Designing a minibinder against a Planctomycetota MOSC domain protein

The target is a MOSC domain-containing protein from Planctomycetota.

Target sequence: MLLDTPENLRRTQETPGMYDTLPQQIRIGRVVGIAVRTGPGAPMKELDEVLAATDGGLEGDNPSSPRRGVTLISQPQWTKANEELGSDLPWHTRRANVLVDASSLGDLIGATIALGDVLVRVEGETRPCAVMDAAHAGLLNALKPDCRGGVHGHILAGGRIRIGTEVRRVE

Starting binder: MTEQEAEVLRRFFKLVDAARRNEEALDFMREIFQAMGLSISRDEARELVESVDENGTAKDDLEFLIVRNVDKVEAILERFERR

Modelled complex:
Amino acid sequence: MLLDTPENLRRTQETPGMYDTLPQQIRIGRVVGIAVRTGPGAPMKELDEVLAATDGGLEGDNPSSPRRGVTLISQPQWTKANEELGSDLPWHTRRANVLVDASSLGDLIGATIALGDVLVRVEGETRPCAVMDAAHAGLLNALKPDCRGGVHGHILAGGRIRIGTEVRRVE
Amino acid sequence: MTEQEAEVLRRFFKLVDAARRNEEALDFMREIFQAMGLSISRDEARELVESVDENGTAKDDLEFLIVRNVDKVEAILERFERR
Repeated sequence: MLLDTPENLRRTQETPGMYDTLPQQIRIGRVVGIAVRTGPGAPMKELDEVLAATDGGLEGDNPSSPRRGVTLISQPQWTKANEELGSDLPWHTRRANVLVDASSLGDLIGATIALGDVLVRVEGETRPCAVMDAAHAGLLNALKPDCRGGVHGHILAGGRIRIGTEVRRVE
Repeated sequence: MTEQEAEVLRRFFKLVDAARRNEEALDFMREIFQAMGLSISRDEARELVESVDENGTAKDDLEFLIVRNVDKVEAILERFERR
């Protein structure tokens, strides 16, 4: 007696409980700034939204490779660097793409994060170099602790990023 | 970006590549930094050379700084290239 069709059996087996864990992802913060490099050496351009390309970069940005398709820094850490220096440098002095209100980003290295529907594998720290001191004396050393220089990653799944987009750790 | 800026960037990164194996090229790189107001040691210059790649944030920071100083950078590059 054939009470179930193969189609019905396959449908019950196609949805394991793995998708039930997605709503349990850890919220990190929100996107509070977006900027792109409009060309080599060009000033940063701040945006309200941007399109991210799978395995690429941000639309209008001057990306160099998929491994560094997007760069992110923490707003609280940038604020702390300014406080330590007695300066008021805008966040895009770092020439990063995305400002997040999360308290730190260094623990995300090796993880996958979501910026709304956009997925990013965080590949490593965006280490500051001596050139930062040209913007302000002492900026290099102010950015070295706690990955304050930011992190970068590979865009695994593209989409649109907006100011206010929620940032979550997926894995 | 102007034609001059693009050409000076290309020539600068050719100097950076030479500095990987050539101490005199490294010293010209340090002279360029000094002309831009940034005094760096040989060890700091070597670290910077090693951190530069086509995909690195260090390259972008250098491009921004060089473009703002093209005439000074060009003059030093011309001296290096005449050797």

All structures and binding outcomes here are computational predictions rather than measurements.

The first design makes the swaps Leu38Ala/Ser51Gln/Arg68Gln, and the predicted effect on binding is favorable. In a binder loop, Leu38 rested against the target's Asp133, and the smaller alanine touches Ala134 as well. Neither Ser51 in helix 3 nor Arg68 in helix 4 had a steady partner. Gln51 now grazes the target's Arg127, Pro128 and Cys129, while Gln68 brushes its Gly41. Elsewhere, the binder's Asn55 meets the target's own Arg68, and its Phe64 reaches Pro43, though its Asp60 loses some packing against Arg95. Shedding a positive charge may help on this arginine-rich surface, but the credit belongs to the swaps as a group. This design becomes the reference, the best so far and the base for further swaps.

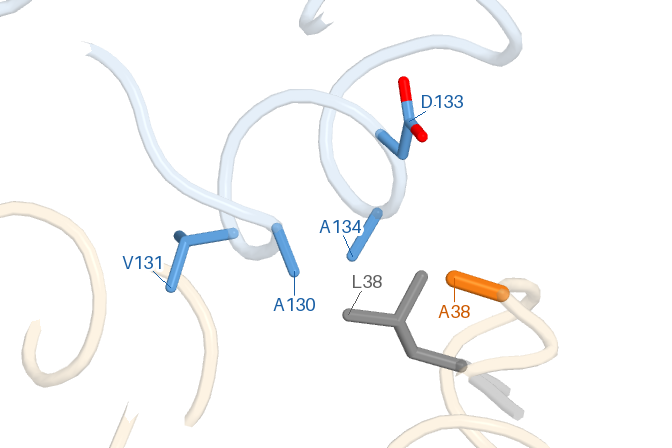
Leu38Ala beside the target's Ala130, Val131, Asp133 and Ala134, with the old side chain in gray, the new one in orange and target residues in blue. Only one of the repeated predictions is pictured each time, with dashes for its possible hydrogen bonds; the text counts only contacts that most of the models share.

With Glu47Asp, predicted binding goes up. Glu47, in helix 3, had no lasting contact with the target, whereas the aspartate forms a salt bridge with the target's Arg127. The binder's Gln51 also settles against that arginine. The charge is unchanged, so the likely explanation is that the shorter side chain holds its carboxylate in a better place. Asp47 joins the reference.

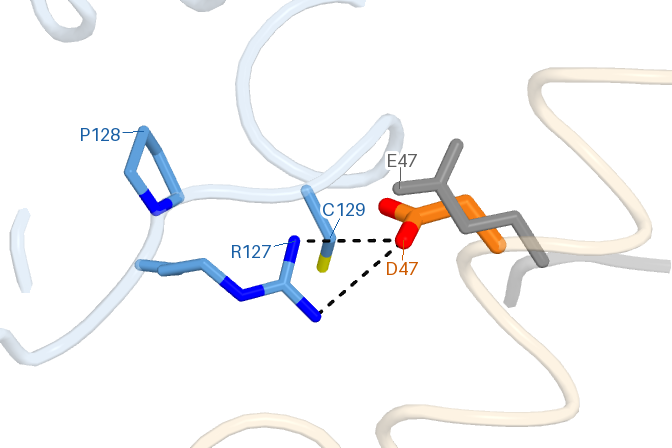
Glu47Asp with the target's Arg127, Pro128 and Cys129.

Phe64Glu comes out as affinity-reducing in the prediction. The phenylalanine, on helix 4, lay against the target's Ala42, Pro43 and Arg95. Glutamate touches Gly41 and makes a salt bridge with Arg95, but it gives up Ala42 and Pro43, and the binder's Thr57 loses its hydrogen bond to the target's Arg68. A new charge pair apparently cannot make up for the broad surface of the ring, and the reference keeps Phe64.

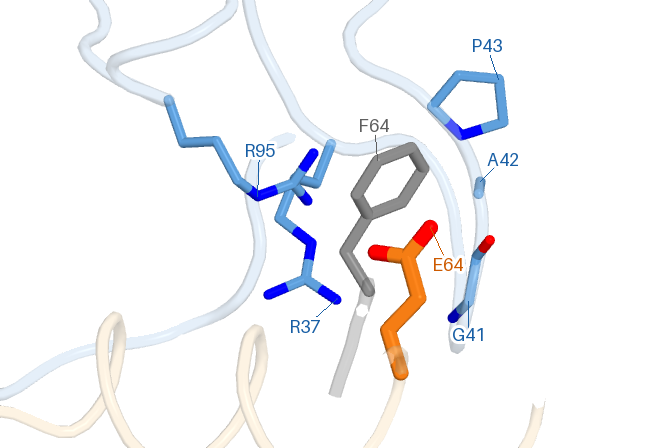
Phe64Glu among the target's Arg37, Gly41, Ala42, Pro43 and Arg95.

For binding to the target, Phe64Met is predicted to be strongly detrimental. Methionine reaches the target's Gly41 and Ala42 but lets go of both Pro43 and Arg95. Flat aromatic rings pack well against proline and arginine, and a flexible nonpolar chain seems a poor stand-in. It also lacks the salt bridge that may have softened the loss with glutamate. The swap is dropped.

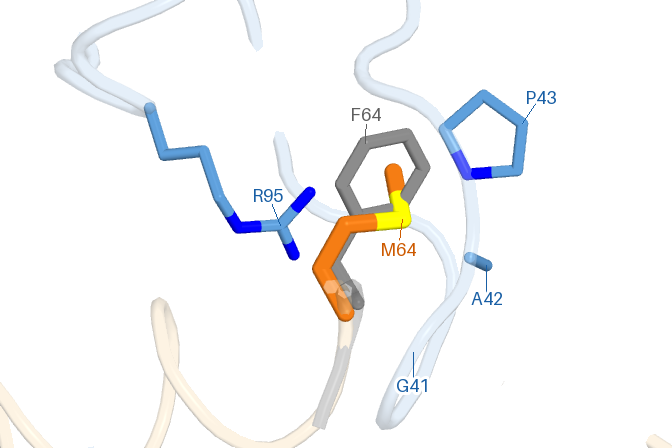
Phe64Met with the target's Gly41, Ala42, Pro43 and Arg95.

The Asp60Trp/Phe64Tyr/Gln68Arg variant is expected to bind about as well as the reference. All these swaps lie on helix 4. Asp60 formed salt bridges with the target's Arg37 and Arg95, and tryptophan trades them for packing against Arg37, Gly39, Pro40 and Asn62. Tyr64 keeps the phenylalanine's partners and adds Gly41, while the restored arginine at binder position 68 again finds no steady contact. The binder's Asp61 picks up a salt bridge to Arg37, but its Phe33 leaves Val131 and its Thr57 leaves the target's Arg68 and Thr126. Gains and losses may simply cancel, and the reference is unchanged.

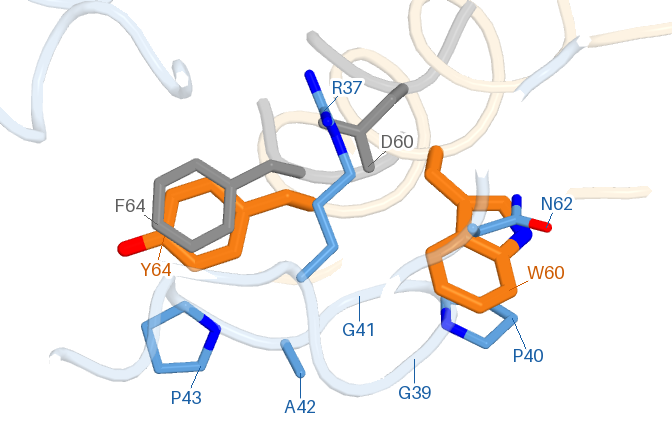
Asp60Trp and Phe64Tyr near the target's Arg37, Gly39, Pro40, Gly41, Ala42, Pro43 and Asn62.

Putting Phe64Leu on the binder sends predicted binding far below the reference. Leucine touches the target's Gly41, Ala42 and Arg95 but misses Pro43, and the binder's Thr57 again comes away from the target's Arg68 and Thr126. Glutamate, methionine and leucine all lose the proline, while phenylalanine and tyrosine hold it. This suggests that the position needs the reach and shape of a ring more than hydrophobicity alone. Phe64 stays.

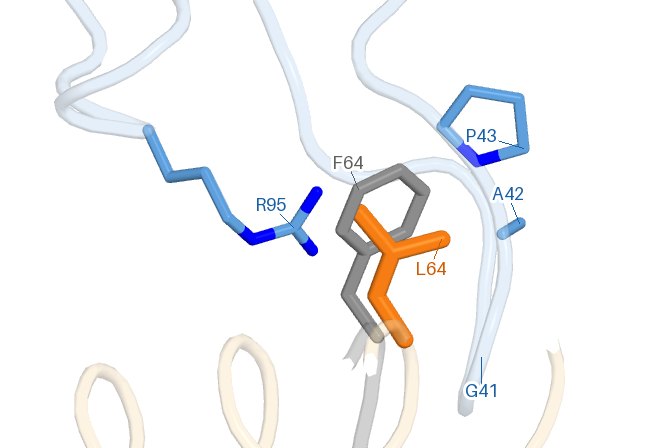
Phe64Leu against the target's Gly41, Ala42, Pro43 and Arg95.

The next design carries Asp61Asn, and its computed effect on binding is unfavorable. From helix 4, Asp61 made a salt bridge with the target's Arg94 and packed on Val131. Asparagine keeps Val131 and adds Arg95 and Met132, but as a neutral amide it cannot form the salt bridge. The two side chains are almost the same size, so the missing charge is the probable cause. The reference keeps its acid.

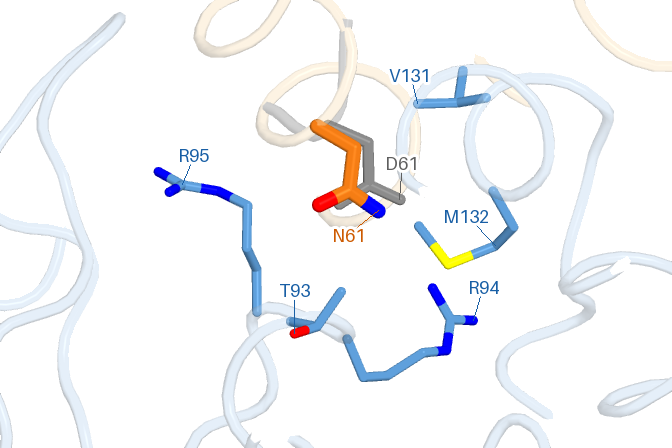
Asp61Asn with the target's Thr93, Arg94, Arg95, Val131 and Met132.

With Phe33Thr/Glu44Phe/Leu65Ala, predicted binding goes down sharply. Phe33, on helix 2, covered the target's Ala130, Val131 and Ala134, whereas threonine only skims Val131. On helix 4, Leu65 touched Val131 and Ala134, and alanine retains just the valine. On helix 3, Phe44 packs on Ala130 and replaces a glutamate that sat near the like-charged Asp133 of the target. The binder shifts its position, and the salt bridge from its Asp47 to Arg127 breaks. Stripping large side chains from the nonpolar patch around Val131 is a plausible cause, although no single swap can be blamed. None is carried forward.

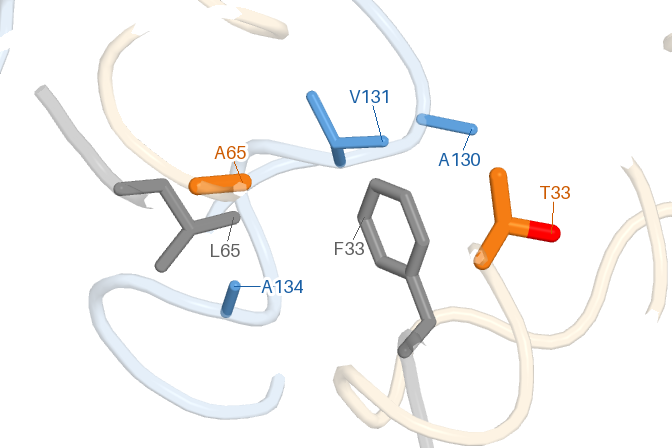
Leu65Ala and Phe33Thr beside the target's Ala130, Val131 and Ala134.

On its own, Glu44Asp rates as affinity-enhancing in the prediction. Where the glutamate approached the target's Asp133, the shorter aspartate lightly touches Ala130, Leu140 and Lys144. The binder's Leu48 also gains contact with Val131. Drawing the negative charge back may ease repulsion, and the lysine is a more agreeable neighbor, though no salt bridge appears. Asp44 enters the reference.

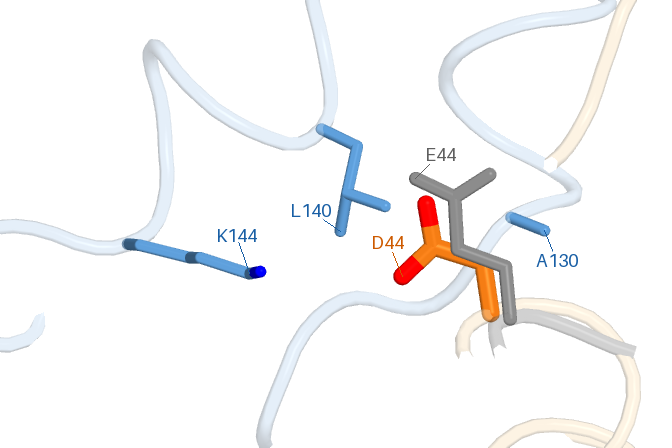
Glu44Asp with the target's Ala130, Leu140 and Lys144.

As a single swap, Phe64Tyr is predicted to be neutral for binding. Tyrosine lies on the target's Ala42, Pro43 and Arg95 just as phenylalanine does, and its hydroxyl finds no new partner. That fits the idea that the ring is what counts here. With nothing gained, the reference keeps phenylalanine.

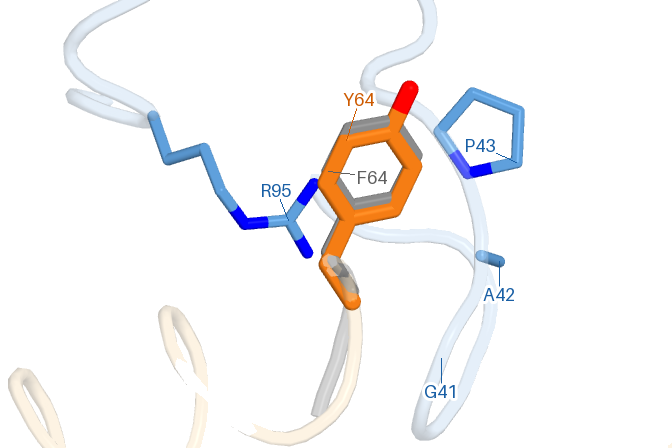
Phe64Tyr against the target's Gly41, Ala42, Pro43 and Arg95.

Ala38Val/Leu65Tyr/Val67Leu is expected to leave the binder about as able to bind as before. In the loop, Val38 adds the target's Asp133 to the existing Ala134 contact. On helix 4, Tyr65 keeps Val131 and Ala134 and extends to Ala135, while Leu67 sits on Gly41 as the valine did. The binder's Gln51 and Ala58 gain contact with Cys129, but its Asp47 loses the salt bridge to Arg127, its Ile40 leaves Ala130 and its Leu48 leaves Val131. The extra bulk seems to redistribute contacts without improving the fit, and the reference stands.

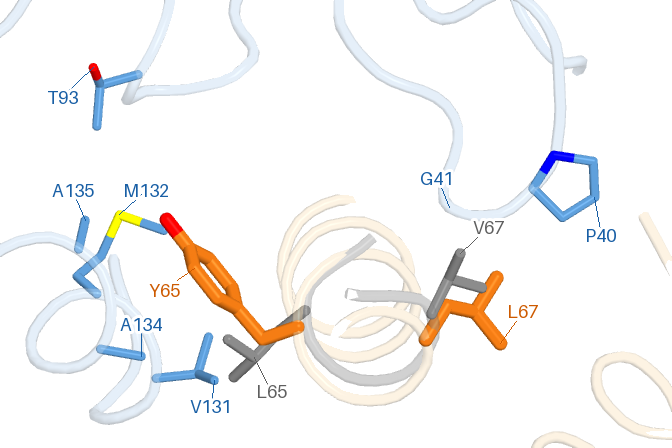
Leu65Tyr and Val67Leu with the target's Pro40, Gly41, Thr93, Val131, Met132, Ala134 and Ala135.

Leu48Phe on the binder puts predicted binding far below the reference. Both side chains pack from helix 3 onto the target's Cys129 and Val131, so the partners alone do not explain the drop. Nearby hydrogen bonds do rearrange: the binder's Thr57 loses its bond to the target's Arg68, Glu54 and Asn55 take up that arginine, and Asn55 also bonds to the backbone of Arg127. The larger, stiffer ring may be nudging this part of the binder into a poorer fit. Leu48 is retained.

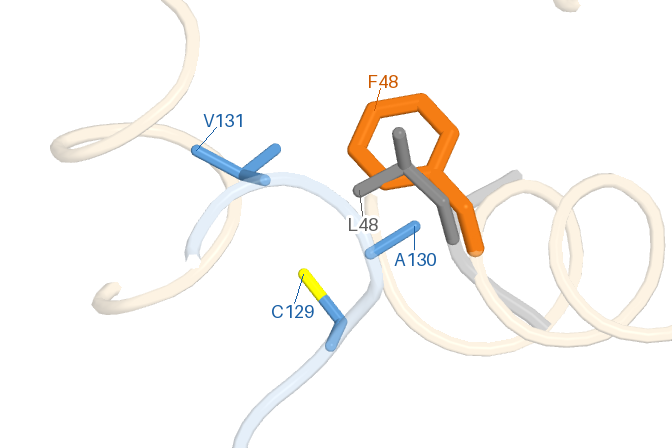
Leu48Phe with the target's Cys129, Ala130 and Val131.

For Asp61Glu, the computed effect on binding is favorable. Glutamate keeps both the salt bridge to the target's Arg94 and the packing on Val131. With the same partners, the reason is uncertain, but the longer chain may meet the arginine at a more comfortable distance. Together with the asparagine result, this points to a preference for negative charge here. Glu61 becomes part of the reference.

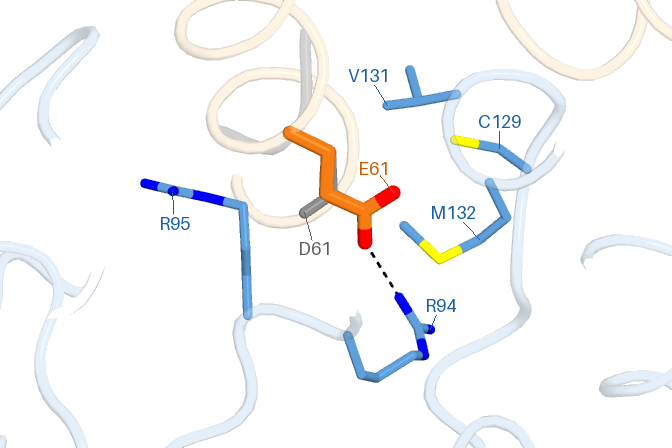
Asp61Glu among the target's Arg94, Arg95, Cys129, Val131 and Met132.

Predicted binding falls steeply with Ala38Lys. The lysine still touches the target's Ala134, but it forms no salt bridge with nearby Asp133. Meanwhile, the binder's Phe33 loses its hold on Ala130, Val131 and Ala134. Valine at position 38 was tolerated alongside other swaps, so a long, charged side chain may be what unsettles the neighboring nonpolar packing. The reference keeps alanine.

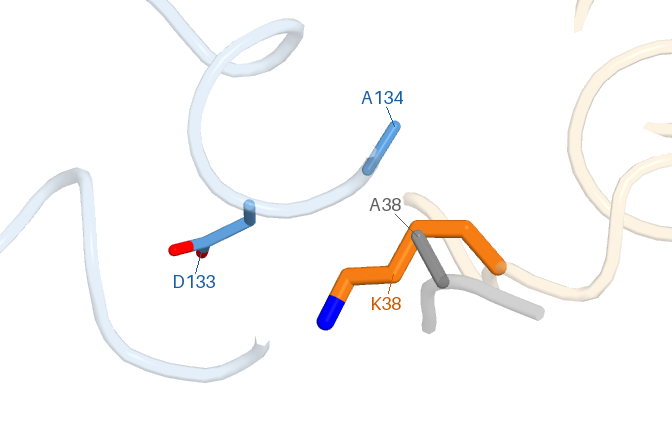
Ala38Lys beside the target's Asp133 and Ala134.

Glu54Arg registers as strongly affinity-reducing in the prediction. Glu54, on helix 3, only grazed the target's Arg127, and the new arginine only grazes the target's Arg68. The binder's Thr57 loses its hydrogen bond to that residue, and its Phe33 slips off Ala130. Reversing the charge next to target arginines probably turns attraction into repulsion, which can matter even with little direct contact. The swap is not kept.

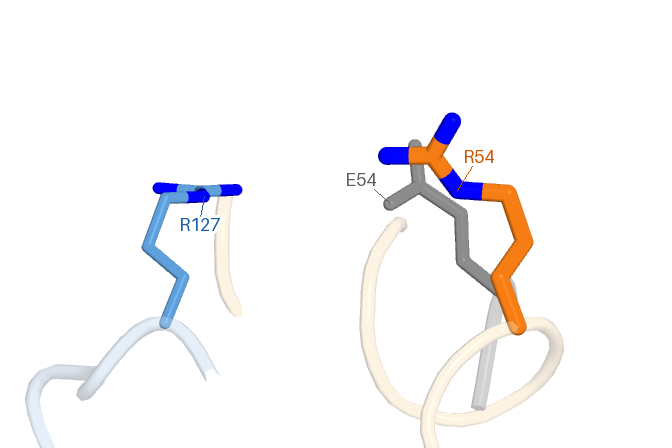
Glu54Arg near the target's Arg127.

The best design overall is therefore the start with Leu38Ala/Glu44Asp/Glu47Asp/Ser51Gln/Asp61Glu/Arg68Gln. It is predicted to bind far better than the starting binder, and its interface is modelled with confidence.

Final binder: MTEQEAEVLRRFFKLVDAARRNEEALDFMREIFQAMGASISRDDARDLVEQVDENGTAKDELEFLIVQNVDKVEAILERFERR

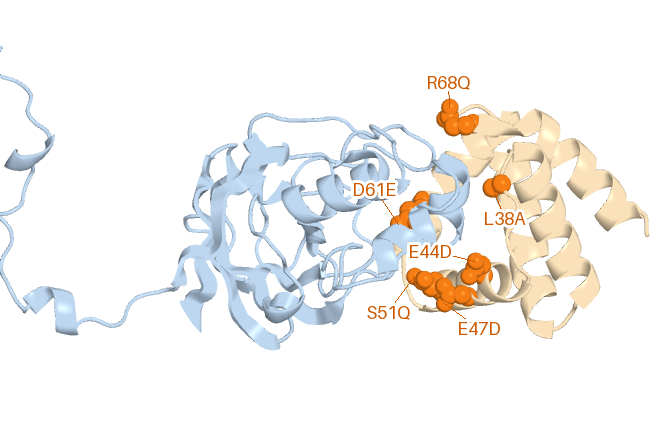
The whole final complex, with the target in pale blue, the binder in pale orange and the side chains that differ from the start as orange spheres.

On this target, the predictions favor nonpolar packing flanked by acidic side chains. The binder's Phe33, Leu48, Leu62 and Leu65 gather around the target's Val131, with a small residue such as alanine at binder position 38. Position 64 does best with an aromatic ring, phenylalanine or tyrosine, across the target's Ala42, Pro43 and Arg95. The target's arginines are well served by the binder's Asp47 at Arg127, Glu61 at Arg94 and Asp60 at Arg95, although position 60 accepted tryptophan in company with other swaps. Gln51 hydrogen-bonds to the backbone of the target's Pro128, and Thr57 to its Arg68. Length matters as well as charge: aspartate is preferred at 47, glutamate at 61 and aspartate at 44, even though Asp44 still lies near the target's Asp133 in the final model.

The predictions disfavor losing the ring at binder position 64, neutralizing 61, enlarging 48 to phenylalanine, and placing lysine at 38 or arginine at 54. Shrinking Phe33 and Leu65 also looks risky, though those swaps were only tried as part of a group.